The site on the PH domain of human Rho GTPase-activating protein 42 sets a strand, with polar backbone groups to satisfy, beside a helix that mixes greasy and polar side chains. A binder has to cover the nonpolar surface without stranding polar groups away from water. Here the binder is a nanobody, and every structure and outcome is computed, with none measured in a laboratory.

Target sequence: QWTMEGYLYVQEKRPLGFTWIKHYCTYDKGSKTFTMSVSEMKSSGKMNGLVTSSPEMFKLKSCIRRKTDSIDKRFCFDIEVVERHGIITLQAFSEANRKLWLEAMDGKEP

Starting nanobody: QVQLQESGGGLVQAGGSLRLSCAASGSLSSDYIMGWYRQAPGKQREFVAISLEGGRMYAGSVKGRFTISRDNAKNTVYLQMNSLEPEDTAVYYCNVDNDGRQYWGQGTQVTVSA

In silico complex, binder last:
Amino acid sequence: QWTMEGYLYVQEKRPLGFTWIKHYCTYDKGSKTFTMSVSEMKSSGKMNGLVTSSPEMFKLKSCIRRKTDSIDKRFCFDIEVVERHGIITLQAFSEANRKLWLEAMDGKEP
Amino acid sequence: QVQLQESGGGLVQAGGSLRLSCAASGSLSSDYIMGWYRQAPGKQREFVAISLEGGRMYAGSVKGRFTISRDNAKNTVYLQMNSLEPEDTAVYYCNVDNDGRQYWGQGTQVTVSA
């Protein structure tokens, strides 16, 4: 079984709308396990490189490409996982990047 | 057209490491995909790894041991192969997917002795 890894932007709700936070993500097709960990450069004057958190692990329930790009950025897809209620919205870097993630995660068209 | 030149194969003991390189030349789009496949004697060619902007994909049998990386300025893909096992013995082929068209290198032999 294959594995997919790379960066994705994860949509997070904020008091004044939405923001996108870069995460390093993995998916193992054999176990249907999706992981993500926050990966961002600190802007507070520290030059220690990227700051990451411990990975969150999820069991994938569904993966669906967005029919239209109705948010500020393109190349989005939605997942549902066992551990959370509701949709997690992810943004890839390009159409080719999104297609590979969808292929790896058995993604569906809307 | 697209031309591919592989290098870096050879003979290595089990547990050892090798680094493969593949340079692409010619007319490439901005979102082409580069990767590696391999073919052992008597077997079908199998997927090893793909690199593109923002992501990488690996066959499960090489995850954690092989790392694909890419230098876009040189149109070159690398495969760092660690913890090699005799089962990794194969001809390794570089692949480019440019707008749905597939281009293949001539292959480089990797042999892992017990």

Numbering runs sequentially along each chain rather than by an antibody scheme. At the start, the nanobody's Gly54, Arg56, Tyr58 and Gly60 pair backbone to backbone with the target's Tyr7, Glu5, Thr3 and Gln1, respectively. Its Ile50 and Leu52 rest on the target helix, and its Met57 on the target's Trp2 and Met4. All changes are made in the nanobody.

## Y58E

Y58E, in CDR2, is predicted to be damaging. Tyr58 makes a backbone hydrogen bond with the target's Thr3, whereas the mutant has no reliable pose. Glutamate keeps the same backbone groups, so the likely cause is the swap of an aromatic ring for a charge.

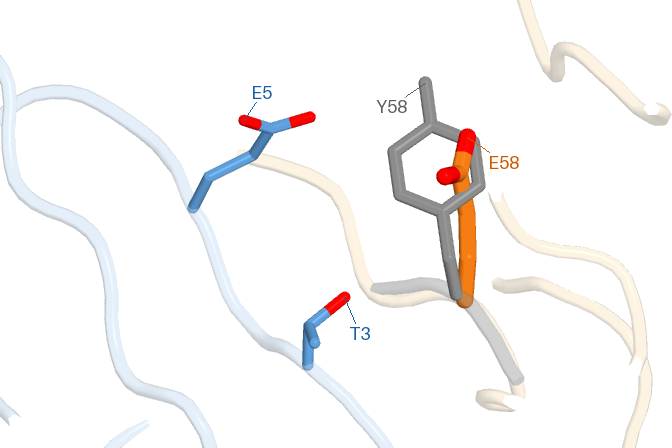
Y58E beside the target's Thr3 and Glu5, with the old side chain gray, the new one orange and target residues blue. These views use one predicted model apiece and draw its polar contacts as dashes; a bond that most other predictions lack is treated as absent in the text.

## G55A and R56P

With G55A and R56P in CDR2, the nanobody is less likely to bind, by the model. Gly55 only grazes the target, while Arg56 holds the target's Glu5 by a backbone hydrogen bond and a salt bridge. The mutant cannot be placed with confidence. Proline lacks the amide hydrogen used in strand pairing, which makes it a suspect, though this mutant cannot separate the changes.

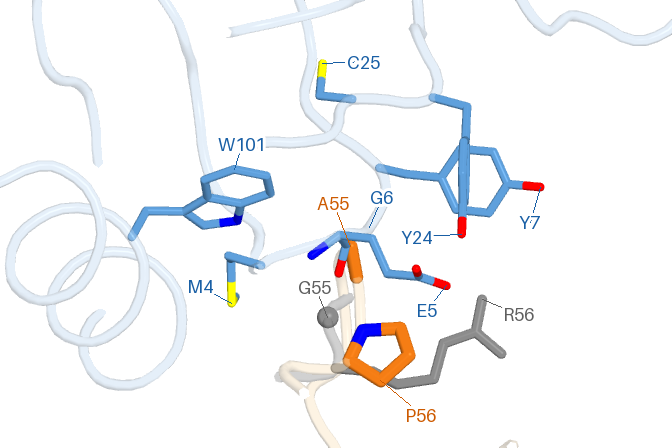
G55A and R56P, laid onto the earlier design's pose, near the target's Met4, Glu5, Gly6 and Tyr7.

## I33S

I33S ranks better and becomes the best design so far. Neither side chain at this CDR1 position touches the target consistently, so contacts do not explain the gain.

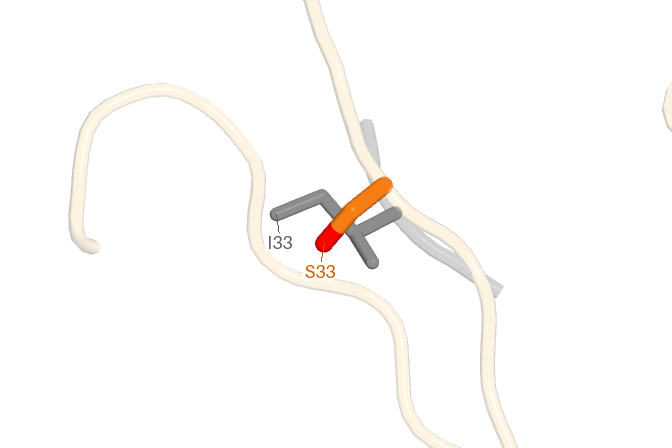
I33S, with no target residue close enough to be drawn.

## L52Q and Y58R

The CDR2 pair L52Q and Y58R ranks worse. Leu52 sits against Ala96, Asn97 and Leu100 of the target helix, and Tyr58 pairs with the target's Thr3. The mutant's placement is uncertain. Both changes make the side chain more polar, and either could be responsible.

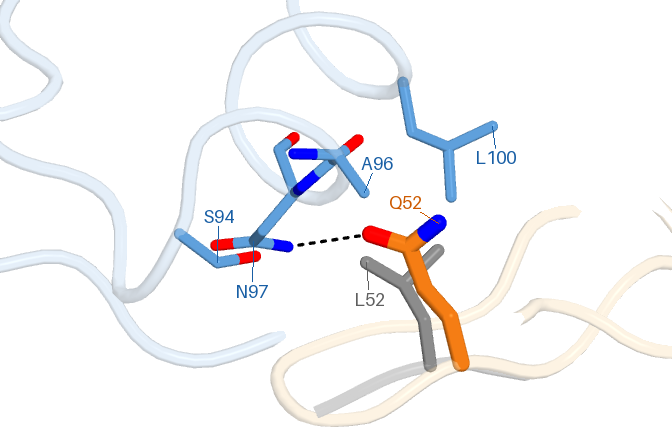
L52Q near the target's Ala96, Asn97 and Leu100.

## G55A

G55A alone is predicted to be strongly advantageous, and it joins I33S in the best design so far. Like glycine, alanine only brushes the target's Met4, Glu5, Gly6 and Asn97, though it also reaches Trp101. Elsewhere, the nanobody's Phe47, Ile50 and Met57 gain packing on the target's Pro110, while Phe47 leaves the target's Trp2. The methyl group may fill a small gap or restrain the loop, seating the nanobody differently. This result also points to proline as the problem in the earlier pair.

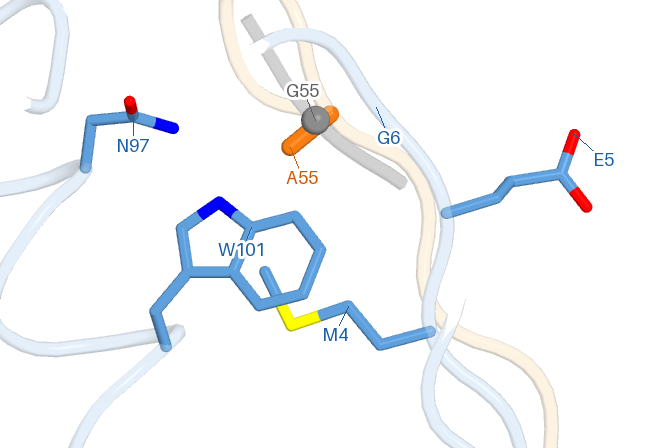
G55A among the target's Met4, Glu5, Gly6, Asn97 and Trp101.

## Y58D

By the model, Y58D makes binding far less likely. Tyr58's pairing with the target's Thr3 gives way to a complex with no dependable pose. Aspartate is a poor strand former and, like glutamate, may be repelled by the target's nearby Glu5.

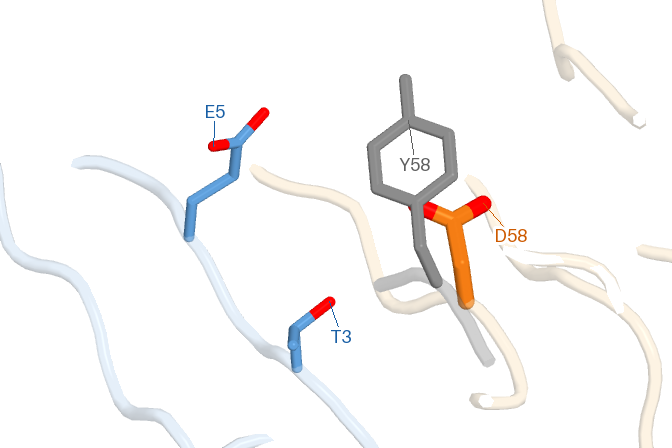
Y58D beside the target's Thr3 and Glu5.

## G54R and R56H

Together, G54R and R56H rank far worse. These CDR2 positions pair with the backbone of the target's Tyr7 and Glu5, and no convincing pose emerges once they change. Arginine may be too bulky for a place that glycine occupies, but its effect cannot be separated from histidine's.

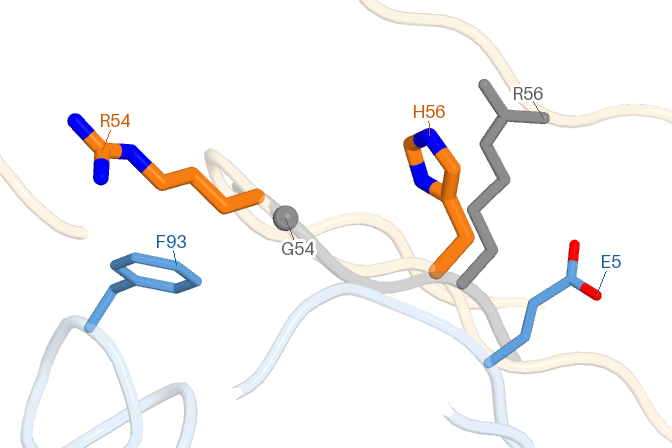
G54R and R56H near the target's Glu5 and Phe93.

## M57Q

M57Q is predicted to be severely damaging. In the best design so far, Met57 of CDR2 spans the target's Trp2, Met4, Leu100, Ala104 and Pro110. Glutamine keeps only Trp2 and Met4. The nanobody's Phe47 and Ile50 also lose the target's Pro110, with Phe47 returning to Trp2. The two side chains are similar in length, so the polar amide is probably what this greasy patch disfavors.

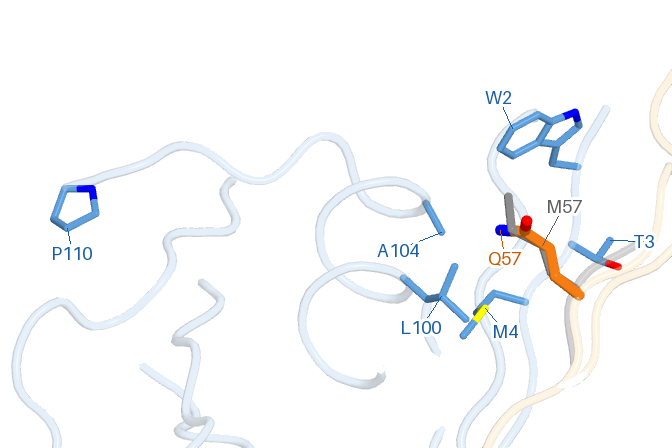
M57Q with the target's Trp2, Met4, Leu100, Ala104 and Pro110.

## Y58F

The model tolerates Y58F, which ranks about the same and is not carried forward. The backbone bond to the target's Thr3 persists, and the nanobody's Glu53 gains a backbone hydrogen bond to the target's Asn97. Tyrosine's hydroxyl appears dispensable.

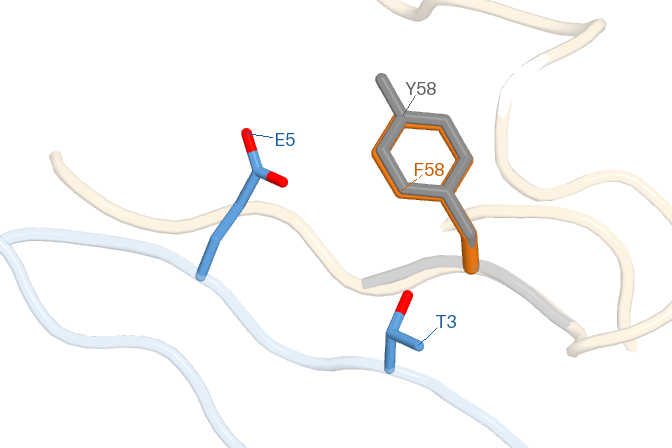
Y58F beside the target's Thr3 and Glu5.

## Y58G

Y58G ranks far worse. Glycine keeps the pairing with the target's Thr3 and even adds hydrogen bonding to it. However, the nanobody's Phe47, Ile50 and Met57 all lose the target's Pro110, and Phe47 shifts to Trp2. A flexible glycine may loosen the strand that positions this packing, a cost that the added bonding does not offset.

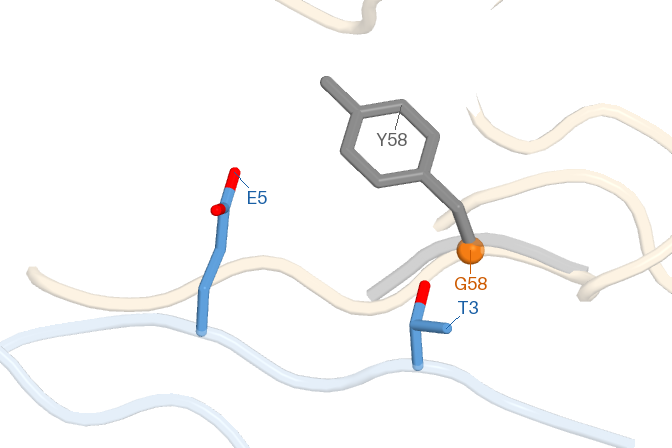
Y58G beside the target's Thr3 and Glu5.

## L52R and A59G

A mutant with L52R and A59G in CDR2 is much less likely to bind, by the model. Of Leu52's partners on the target, arginine keeps Ala96 but loses Asn97 and Leu100. Ala59 skims the target's Gln1 and Trp2, and glycine skims only Gln1. The nanobody's Ile50 also slips off the target's Pro110. A charge plausibly suits the helix face poorly, though added flexibility at 59 may contribute.

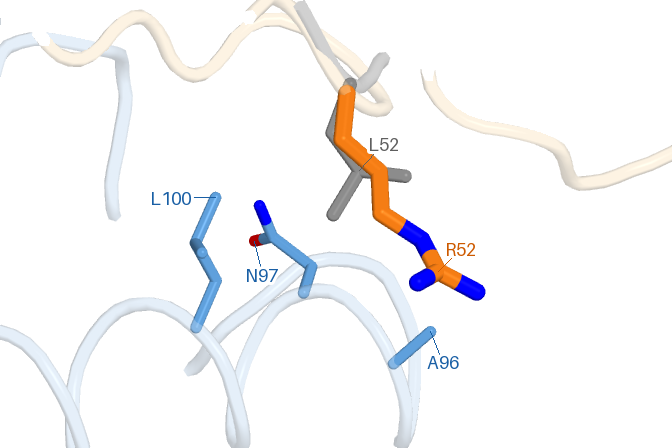
L52R against the target's Ala96, Asn97 and Leu100.

## L52V and E53I

L52V with E53I is predicted to be advantageous, and both CDR2 changes enter the best design so far. Valine retains leucine's packing on the target's Ala96, Asn97 and Leu100. Where Glu53 hardly meets the target's Asn97, Ile53 forms a backbone hydrogen bond to it. The nanobody's Asp31 also gains hydrogen bonds to the backbone of the target's Glu95 and Ala96, and packs against Ala96. The smaller valine may let the helix come closer, or the branched side chains may steady CDR2, but neither change is tested alone.

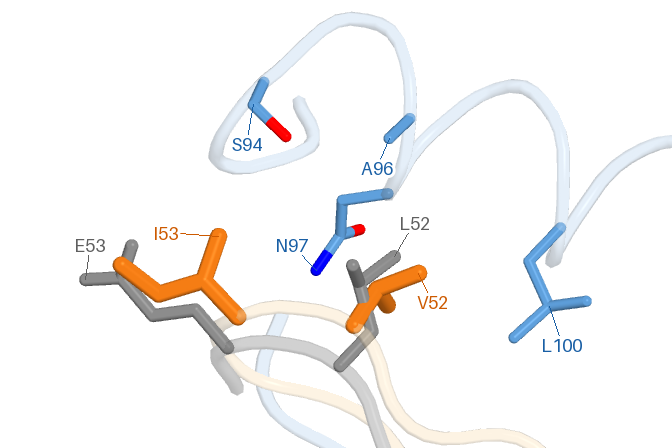
L52V and E53I near the target's Ser94, Ala96, Asn97 and Leu100.

## D31S

D31S, in CDR1, leaves the ranking about level and is not kept. Serine preserves aspartate's hydrogen bonds to the target's Ser94 and the Ala96 backbone, but gives up the Glu95 bond and the Ala96 packing. The nanobody's Phe47 also loses a contact with the target's Trp2. A small hydrogen-bonding group seems sufficient at this end of the helix, even without a charge.

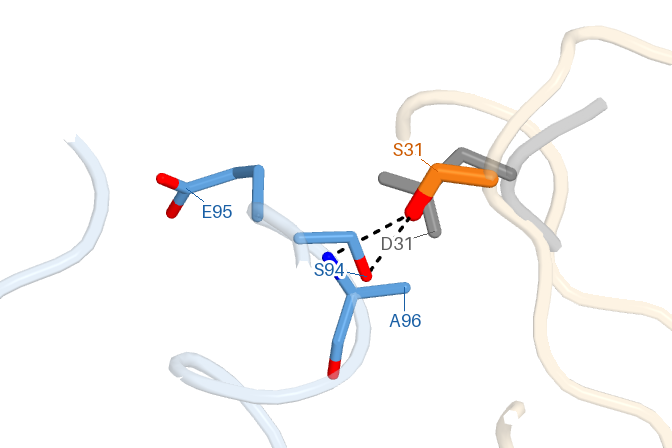
D31S with the target's Ser94, Glu95 and Ala96.

## Y58I

Y58I is predicted to be tolerated, and the best design so far keeps tyrosine. The backbone bond to the target's Thr3 survives, although the nanobody's Phe47 comes off the target's Trp2. An aromatic ring therefore seems unnecessary. Tyrosine, phenylalanine and isoleucine are all bulky, largely nonpolar strand formers, which may be what sets them apart from glycine and the charged residues.

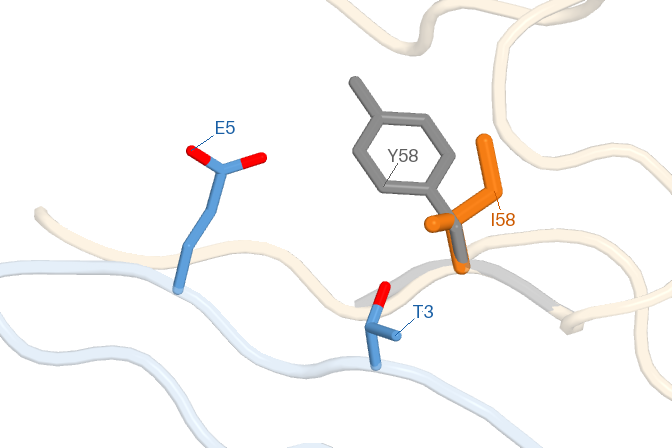
Y58I beside the target's Thr3 and Glu5.

## R56I

R56I makes binding about as likely as before, by the model, and is not adopted. Isoleucine loses arginine's salt bridge and packing with the target's Glu5 but retains the backbone hydrogen bond. Strand pairing appears to matter more here than charge.

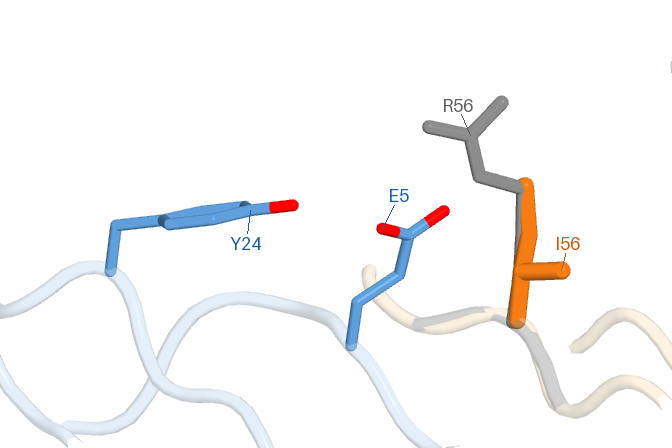
R56I near the target's Glu5 and Tyr24.

## S33G

With S33G the ranking holds roughly steady, so serine stays. Neither residue has a lasting target contact. The nanobody's Tyr37 and Phe47 lose the target's Pro110, and Phe47 loses Trp2, at no clear cost. Small residues at 33 may suit the nanobody's own structure better than isoleucine, but the contacts cannot confirm this.

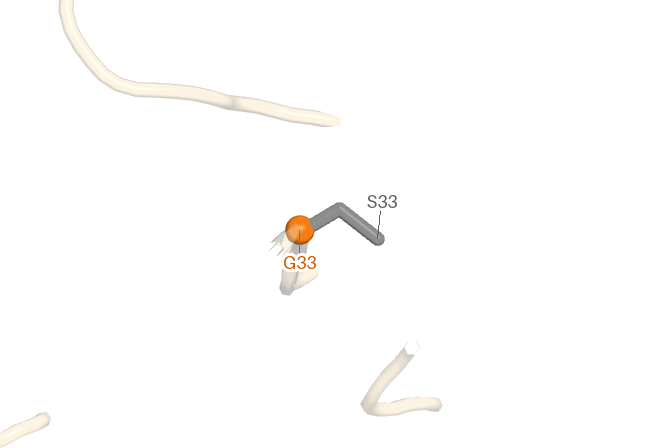
S33G, with no target residue near enough to be drawn.

## What the target wants

The best design overall carries I33S, L52V, E53I and G55A. It ranks far better than the start, and its predicted interface is confident.

Final nanobody: QVQLQESGGGLVQAGGSLRLSCAASGSLSSDYSMGWYRQAPGKQREFVAISVIGARMYAGSVKGRFTISRDNAKNTVYLQMNSLEPEDTAVYYCNVDNDGRQYWGQGTQVTVSA

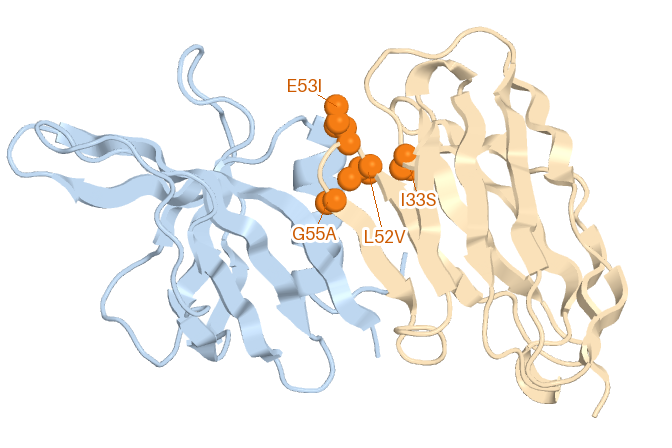
The whole final complex, with the target pale blue, the nanobody pale orange and side chains that differ from the start as orange spheres.

The predictions favor a CDR2 that pairs with the target strand at Thr3, Glu5 and Tyr7. On the nanobody, that means alanine over glycine at 55, arginine or isoleucine at 56, and a bulky, largely nonpolar residue at 58. Gly54 is never changed alone and is safest retained.

They also favor nonpolar cover between strand and helix. The nanobody's Met57 reaches from the target's Trp2 and Met4 to Leu100, Ala104 and Pro110, with Ile50 alongside, while Val52, introduced with Ile53, lies on the helix. In CDR1, aspartate or serine at 31 can hydrogen-bond near the target's Ser94, and a small residue suits 33. Salt bridges from the nanobody's Lys63 and Asp97 to the target's Glu5 and Lys99, respectively, are modelled but untested by any change.

The predictions argue against glutamine at nanobody position 57 and against acids or glycine at 58. Proline at 56, arginine at 54 or 58, and polar residues at 52 also look unfavorable, although each appears only alongside another change.